Client: My target is the head-tail adaptor protein from Leptospira: MILSSLAQSLLPHRKNVSLFVKGPKAKDDNGEWHDSIAVRHDLIWPTTSVSSRQFQLSADGDYTTEDRNFFQLITEESLFDIKQGDEFLYKTTYFVVKDIKDMTEEAGYLRYVCKKKIPQTPPRTS

My starting nanobody, numbered sequentially along its chain, is: QVQLVESGGGLVQAGGSLRLSCAASGLTVDDYAMGWFRQAPGKEREFVAAILRSGITRYADSVKGRFTISRDNSKNTQYLQMNSLKPEDTAVYYCAAAFGVKLKKESEVDYWGQGTQVTVSS

The two are predicted to dock like this:
């Protein structure tokens, strides 16, 4: 598959990131729902800080330069099913997926718009 | 245990419509990528449509604009609305569920339904 000019512009921004895909919610013996166990994936994906243009286009979201985009190129061998509430780790900071812009037909990627997680609690993996 | 039970298949004239249902138990439909595959006689099973955990939908090119996938979390059920049916849509349709990956290949499927026959006559 040939990358679009937009997708090619993301290649210099590929960084080591970790994706946390939260599993199905589970009930305990008391019938209470608990946060699921996340599965961690260490990846090399494009990531950028949120720009002022994106803030303008996402008027309902109060994004700052501390928030980040993460991109899944459709040329990746494994295409993850990521939803709101899944998390990324970049360097030492955790981010939560808040919005998903499906640009697969237009540009050959999915863009995950993420806010810096508050508090910085790692997702449960075990 | 996980069960996926299809219903709504049958015989329909070309140009007609049909709605397939897949009721799930043992899993919650909004926690999985849910989808449909189909297999015509003498052919390999092929992807038809999927609805991801995010709500993003995907369709095979041959059904785009005619088929609509959806889910109703309150009934723990997914649906495939099939409009403008053609004889080439004749197949056994299988409900499918997968976790963590986009549902495009049968090798990615974690759970299958038993299948329901759809026959489109000229």
């Amino acid at each position: 598959m040939i990358l679009s000019s937009l997708a090619q512009s993301l290649l210099p921004h590929r960084k080591n990131v970790s994706l946390f895909v939260k599993g199905p919610k589970a009930k305990d013996d008391n019938g209470e729902w608990h946060d699921s166990i996340a599965v961690r994936h260490d990846l090399i994906w494009p990531t950028t800080s949120v720009s002022s243009r994106q803030f303008q286009l996402s008027a309902d979201g109060d994004y700052t330069t501390e928030d980040r985009n993460f991109f899944q190129l459709i040329t990746e061998e494994s295409l993850f099913d990521i939803k709101q509430g899944d998390e990324f780790l970049y360097k030492t900071t955790y981010f939560v997926v808040k919005d998903i812009k499906d640009m697969t037909e237009e540009a050959g990627y999915l863009r995950y718009v993420c806010k810096k997680k508050i508090p910085q609690t790692p997702p449960r993996t075990s | 245990q996980v069960q996926l039970v299809e219903s709504g298949g049958g015989l329909v004239q070309a140009g007609g419509s049909l709605r397939l249902s897949c009721a799930a138990s043992g899993l919650t439909v909004d926690d999985y990528a849910m989808g449909w595959f189909r297999q015509a006689p003498g052919k390999e099973r092929e992807f038809v449509a999927a609805i991801l955990r995010s709500g993003i939908t995907r369709y095979a090119d041959s059904v785009k604009g005619r088929f609509t996938i959806s889910r109703d979390n309150s009934k723990n059920t997914q649906y495939l609305q099939m409009n403008s049916l053609k004889p080439e849509d004749t197949a056994v349709y299988y409900c499918a569920a997968a976790f963590g990956v986009k549902l495009k290949k049968e090798s990615e499927v974690d759970y299958w339904g038993q299948g329901t026959q759809v026959t489109v006559s000229s």

Consultant: All the structures and substitution effects here are computed predictions, not measurements.

Client: For binding, is V101A an improvement or a regression from the starting design?

Consultant: A predicted improvement, so it becomes the baseline. Val101 in CDR3 only grazes the target's Leu79, Phe80 and Asp81, and alanine just brushes Asp81. Such faint contacts don't explain the gain.

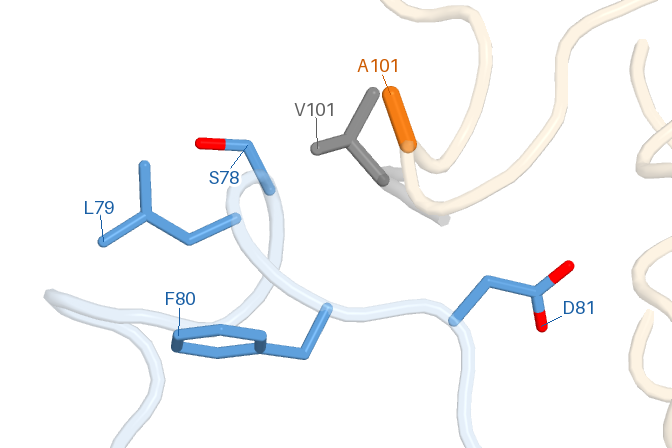
V101A, with the old side chain gray, the new one orange, and target residues Ser78, Leu79, Phe80 and Asp81 blue. The close-ups each come from a single predicted structure, whose polar contacts are dashed; only those that persist from model to model count as bonds in the text.

Client: Is the A33R mutant worth synthesizing if I want tighter binding?

Consultant: Probably not; predicted binding is unchanged, and the baseline stays. At this CDR1 position, arginine, like alanine, hardly reaches target Asp81 and forms no salt bridge. Binder Ala101 gains contact with target Phe80, while binder Gly100 loses its backbone hydrogen bond to Asp81.

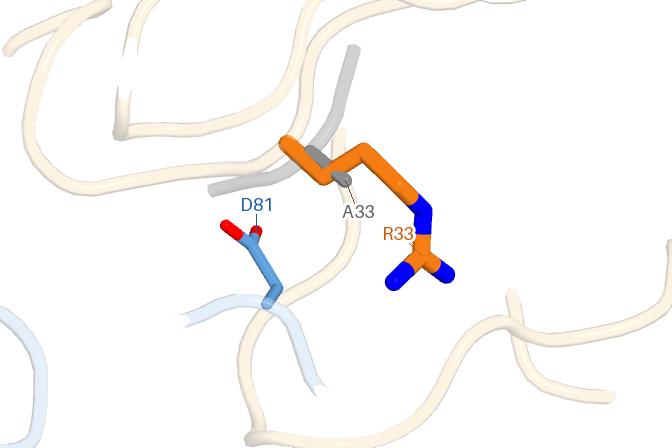
A33R beside target Asp81.

Client: Can I order F99M without worrying about losing binding?

Consultant: No, binding is predicted to drop, so Phe99 stays. This CDR3 residue lies against the target from Val21 through Pro24, whereas methionine finds no steady contact. A flat, rigid ring probably covers that stretch better than a flexible chain does.

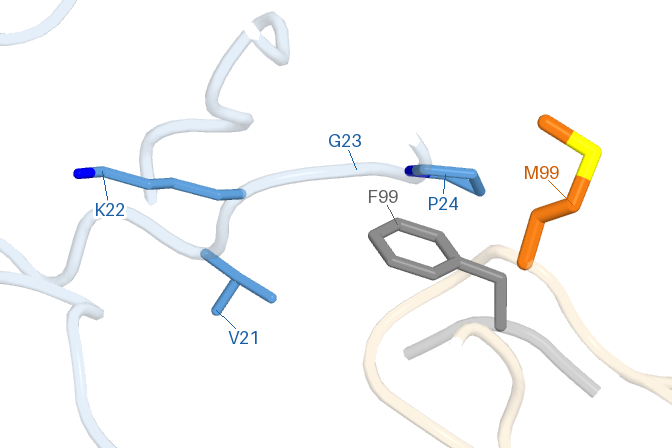
F99M with target Val21, Lys22, Gly23 and Pro24.

Client: Might R58Y be expected to bind more poorly?

Consultant: Yes, poorer binding is expected, and Arg58 is kept. In CDR2, it forms a salt bridge with target Asp102. Tyrosine rests against target Ile74 and Leu79 instead, and the binder's salt bridges to target Lys83 and Glu105 also disappear. The new hydrophobic contacts apparently can't replace those charge pairs.

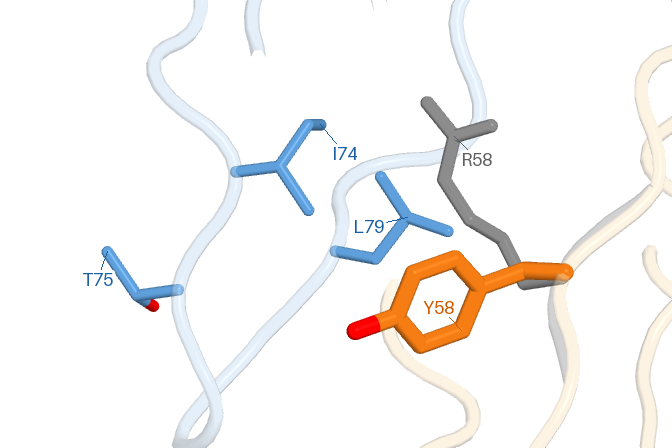
R58Y near target Ile74, Thr75 and Leu79, with the old binder laid onto the new pose.

Client: Is F99L an improvement or a regression against the baseline?

Consultant: A predicted regression, so it is dropped. Leucine retains target Pro24 but loses Val21, Lys22 and Gly23, and binder Gly100 loses its backbone bond to target Asp81. Being hydrophobic seems insufficient here without the ring's breadth.

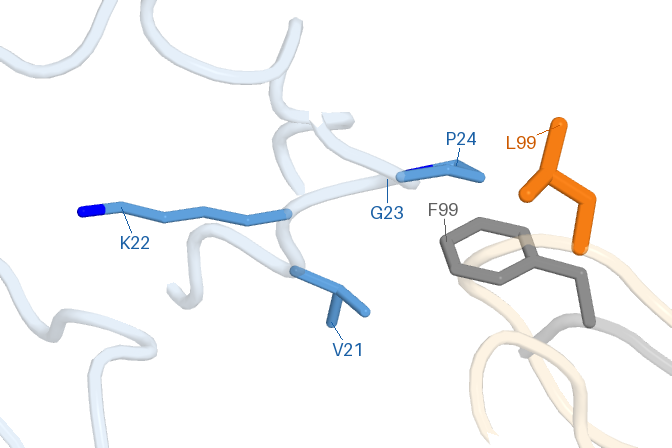
F99L with target Val21 through Pro24.

Client: If my goal is tighter binding, is G100P worth making?

Consultant: Yes, predicted binding is far better, and Pro100 joins Ala101 in the baseline. This CDR3 position makes the same backbone hydrogen bond to target Asp81 before and after, so contacts don't explain the gain. Glycine is very flexible and proline constrained, so the substitution may hold the loop in its binding shape.

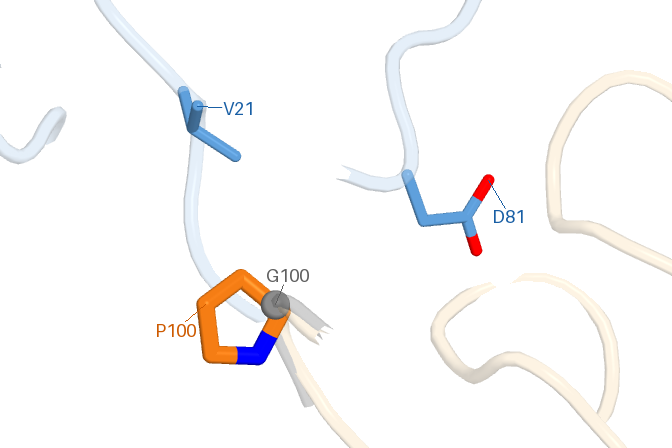
G100P with target Val21 and Asp81.

Client: Can I order R58G and expect to retain binding?

Consultant: No, it is predicted to be far worse, so the baseline stands. Binder Arg58 now pairs with target Asp102 and hydrogen-bonds to target Thr104. With glycine, the nanobody can't be placed reliably at all. Losing that anchor and loosening CDR2 could both contribute.

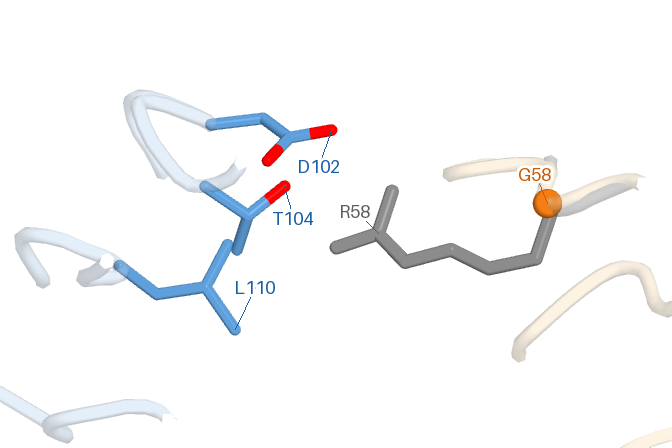
R58G laid onto the earlier design's pose, with target Asp102, Thr104 and Leu110.

Client: With Pro100 in place, might F99M bind more poorly than the baseline?

Consultant: Yes, far poorer binding is expected, and Phe99 remains. Of the target's Val21 to Pro24 stretch, methionine holds only Pro24. Binder Pro100 loses its backbone bond to target Asp81, and binder Asp31 loses its links to target Lys25 and Lys83. The ring may therefore help seat both CDR3 and CDR1.

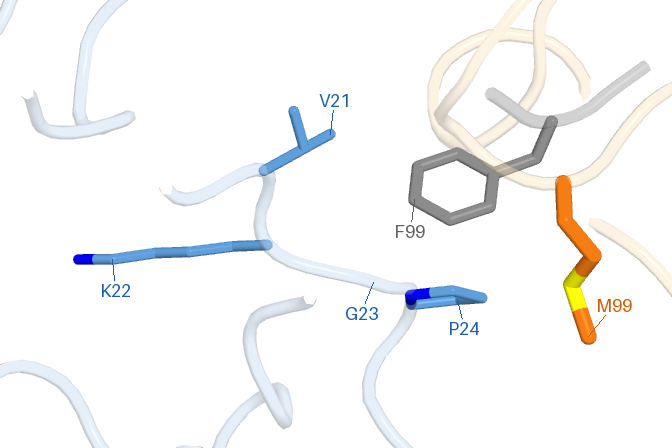
F99M beside target Val21 through Pro24.

Client: Does K102P improve binding or set it back?

Consultant: It improves predicted binding and is carried forward. In CDR3, proline keeps lysine's contacts with target Leu79, Phe80 and Asp81 but gives up a hydrogen bond to target Gln72. Binder Pro100 now meets Phe80 too, though binder Asp31 loses its salt bridge to target Lys83. A stiffer loop against this largely hydrophobic patch plausibly outweighs the polar losses.

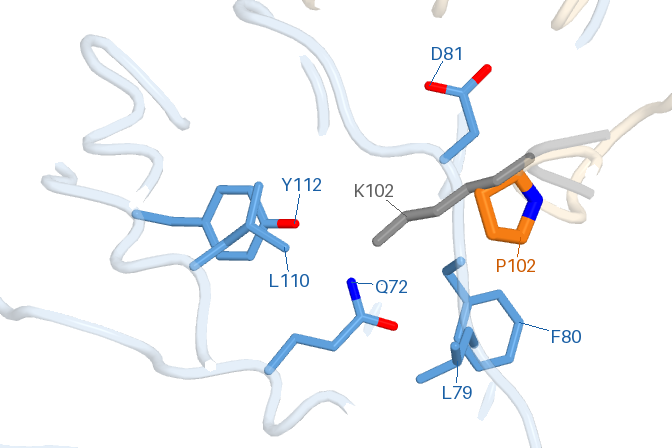
K102P with target Gln72, Leu79, Phe80, Asp81, Leu110 and Tyr112.

Client: Is A101K worth synthesizing for a tighter binder?

Consultant: Probably not; computed binding is about the same, so Ala101 stays. Alanine only skims target Leu79 and Asp81, while lysine adds a hydrogen bond to target Ser78 without evident benefit. Since a long side chain is tolerated, smallness alone is unlikely to explain alanine's earlier advantage over valine.

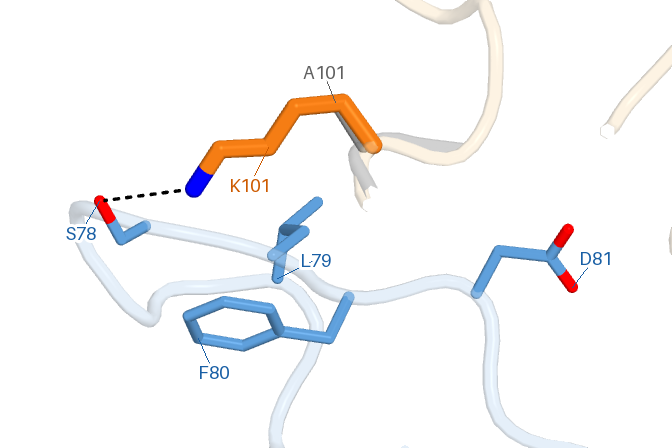
A101K with target Ser78 through Asp81.

Client: Can I order Y32Q without sacrificing binding?

Consultant: Yes, binding is predicted to hold steady, though the baseline keeps Tyr32. This CDR1 tyrosine leans on target Pro24, whereas glutamine merely brushes target Asp81. Binder Phe99 also lets go of Pro24, suggesting that these particular contacts are dispensable.

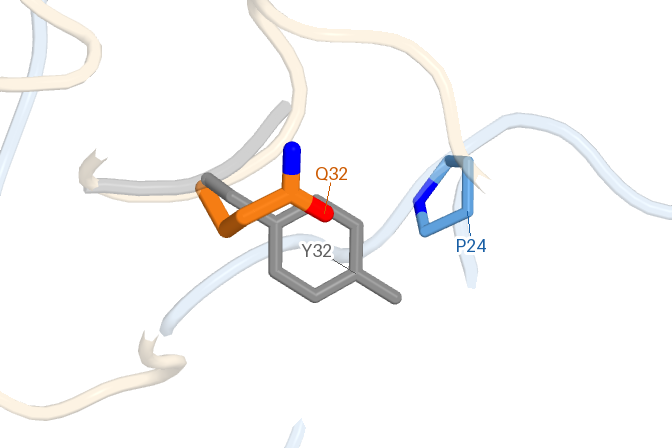
Y32Q beside target Pro24.

Client: Should I expect L52P to bind more weakly?

Consultant: Yes, weaker binding is predicted, so Leu52 is retained. It sits in CDR2 against target Asp81, which proline scarcely reaches. A new contact between binder Ile56 and target Ile100 doesn't make up the difference. The cost may come from lost packing or from proline's restrictions on the backbone.

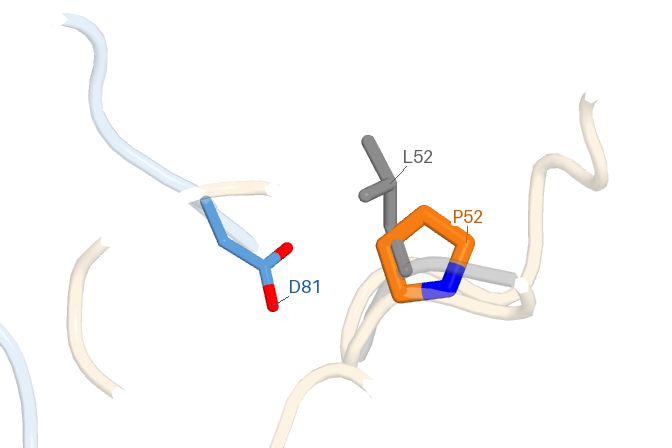
L52P beside target Asp81.

Client: Is the A33H mutant a step forward or back?

Consultant: A large step back in the predictions, so Ala33 stays. Histidine presses against target Asp81, which alanine only grazed, and the nanobody shifts. Binder Asp30 and Ser54 gain hydrogen bonds, but binder Arg53 loses its packing against Asp81, and binder Ile56 and Arg58 lose their hold on target Asp102. Arginine was tolerated here on an earlier baseline, so the trouble may be a rigid ring that can't bend out of the way.

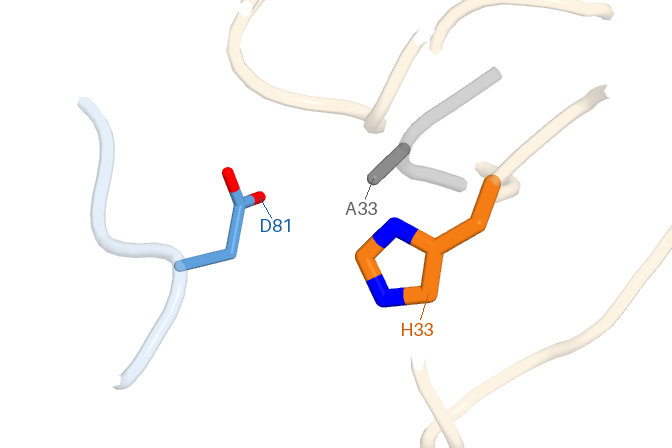
A33H beside target Asp81.

Client: Would R58D be worth making to tighten binding?

Consultant: No, it is predicted to bind worse and is set aside. Aspartate makes no lasting contact where arginine engaged target Asp102 and Thr104. It is short and shares Asp102's negative charge. Together with tyrosine and glycine, it suggests that this position needs arginine's reach and positive charge.

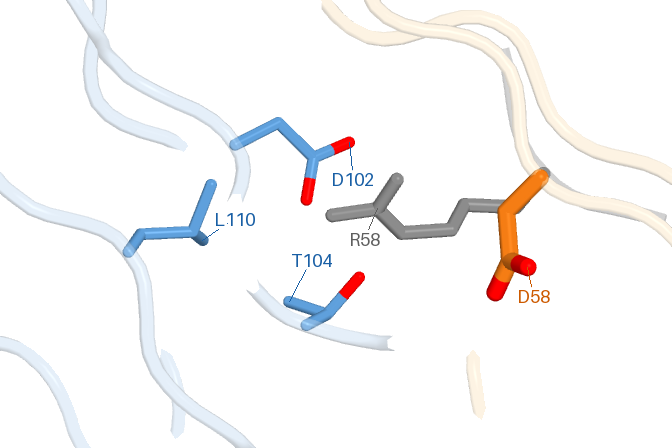
R58D with target Asp102, Thr104 and Leu110.

Client: Can I order D31S without giving up binding?

Consultant: Yes, modelled binding is similar, and the baseline is unchanged. Serine preserves this CDR1 position's contact with target Pro24 but loses the hydrogen bond to the backbone of target Lys25. Binder Phe99 also slips off Pro24. Neither loss appears to matter much.

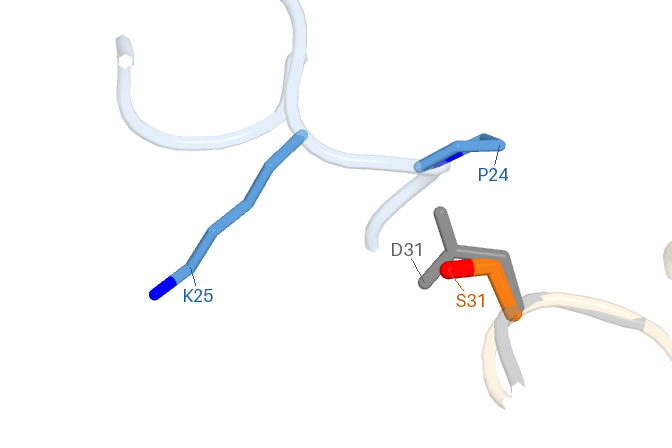
D31S with target Pro24 and Lys25.

Client: Might P102I bind the target more poorly?

Consultant: Yes, poorer binding is expected, so Pro102 stays. Isoleucine touches the same target residues, Leu79, Phe80 and Asp81, and even adds a backbone hydrogen bond to Leu79. The contacts don't explain the drop, but proline's advantage over both lysine and isoleucine fits a benefit from loop rigidity.

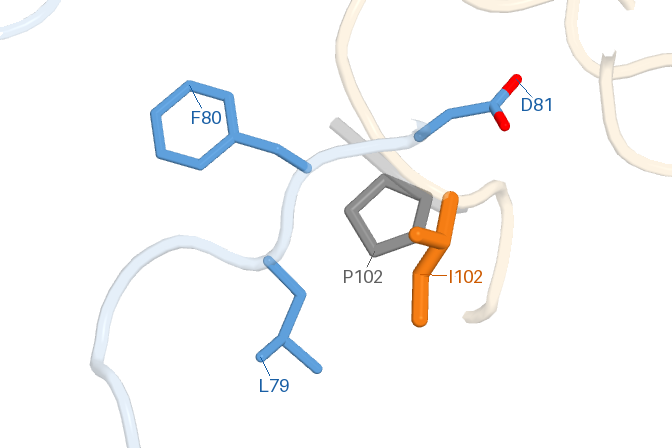
P102I with target Leu79, Phe80 and Asp81.

Client: Which design comes out best overall?

Consultant: The one carrying V101A, G100P and K102P, whose interface is modelled with confidence and whose predicted binding is far better than the starting design's: QVQLVESGGGLVQAGGSLRLSCAASGLTVDDYAMGWFRQAPGKEREFVAAILRSGITRYADSVKGRFTISRDNSKNTQYLQMNSLKPEDTAVYYCAAAFPAPLKKESEVDYWGQGTQVTVSS

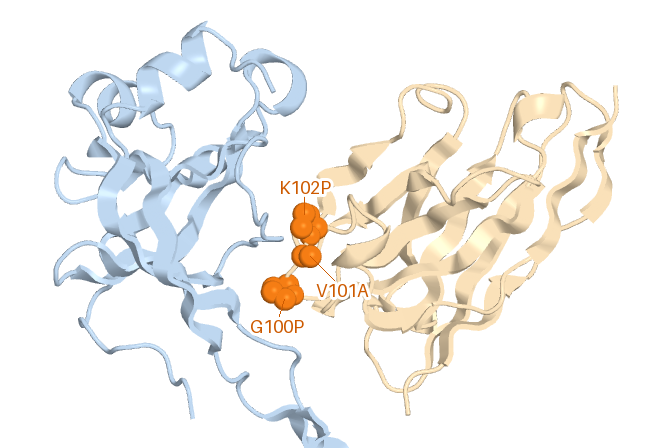
The final complex, with the target pale blue, the binder pale orange, and the side chains changed by V101A, G100P and K102P as orange spheres.

Client: What does this target want from a binder?

Consultant: The predictions favor a constrained CDR3 against the target's Leu79 to Asp81 loop. Proline at binder position 100 gives the largest gain, and proline at 102 adds to it. They also favor phenylalanine at binder position 99, spread over target Val21 to Pro24, arginine at 58, paired with target Asp102, and leucine over proline at 52, beside target Asp81.

In the modelled complex, binder Arg53 also forms salt bridges with target Asp81 and Asp86, and the binder's framework Lys64 pairs with target Glu105. That suggests positive side chains suit these acidic sites, although no mutant tests either position.

There is some freedom at binder positions 31, 32 and 101, where serine, glutamine and lysine, respectively, leave predicted binding about level. The predictions argue against methionine or leucine at 99, removing the positive charge at 58, and histidine at 33. They also caution against choosing a substitution just because it adds a hydrogen bond, since several mutants gain one and fare no better.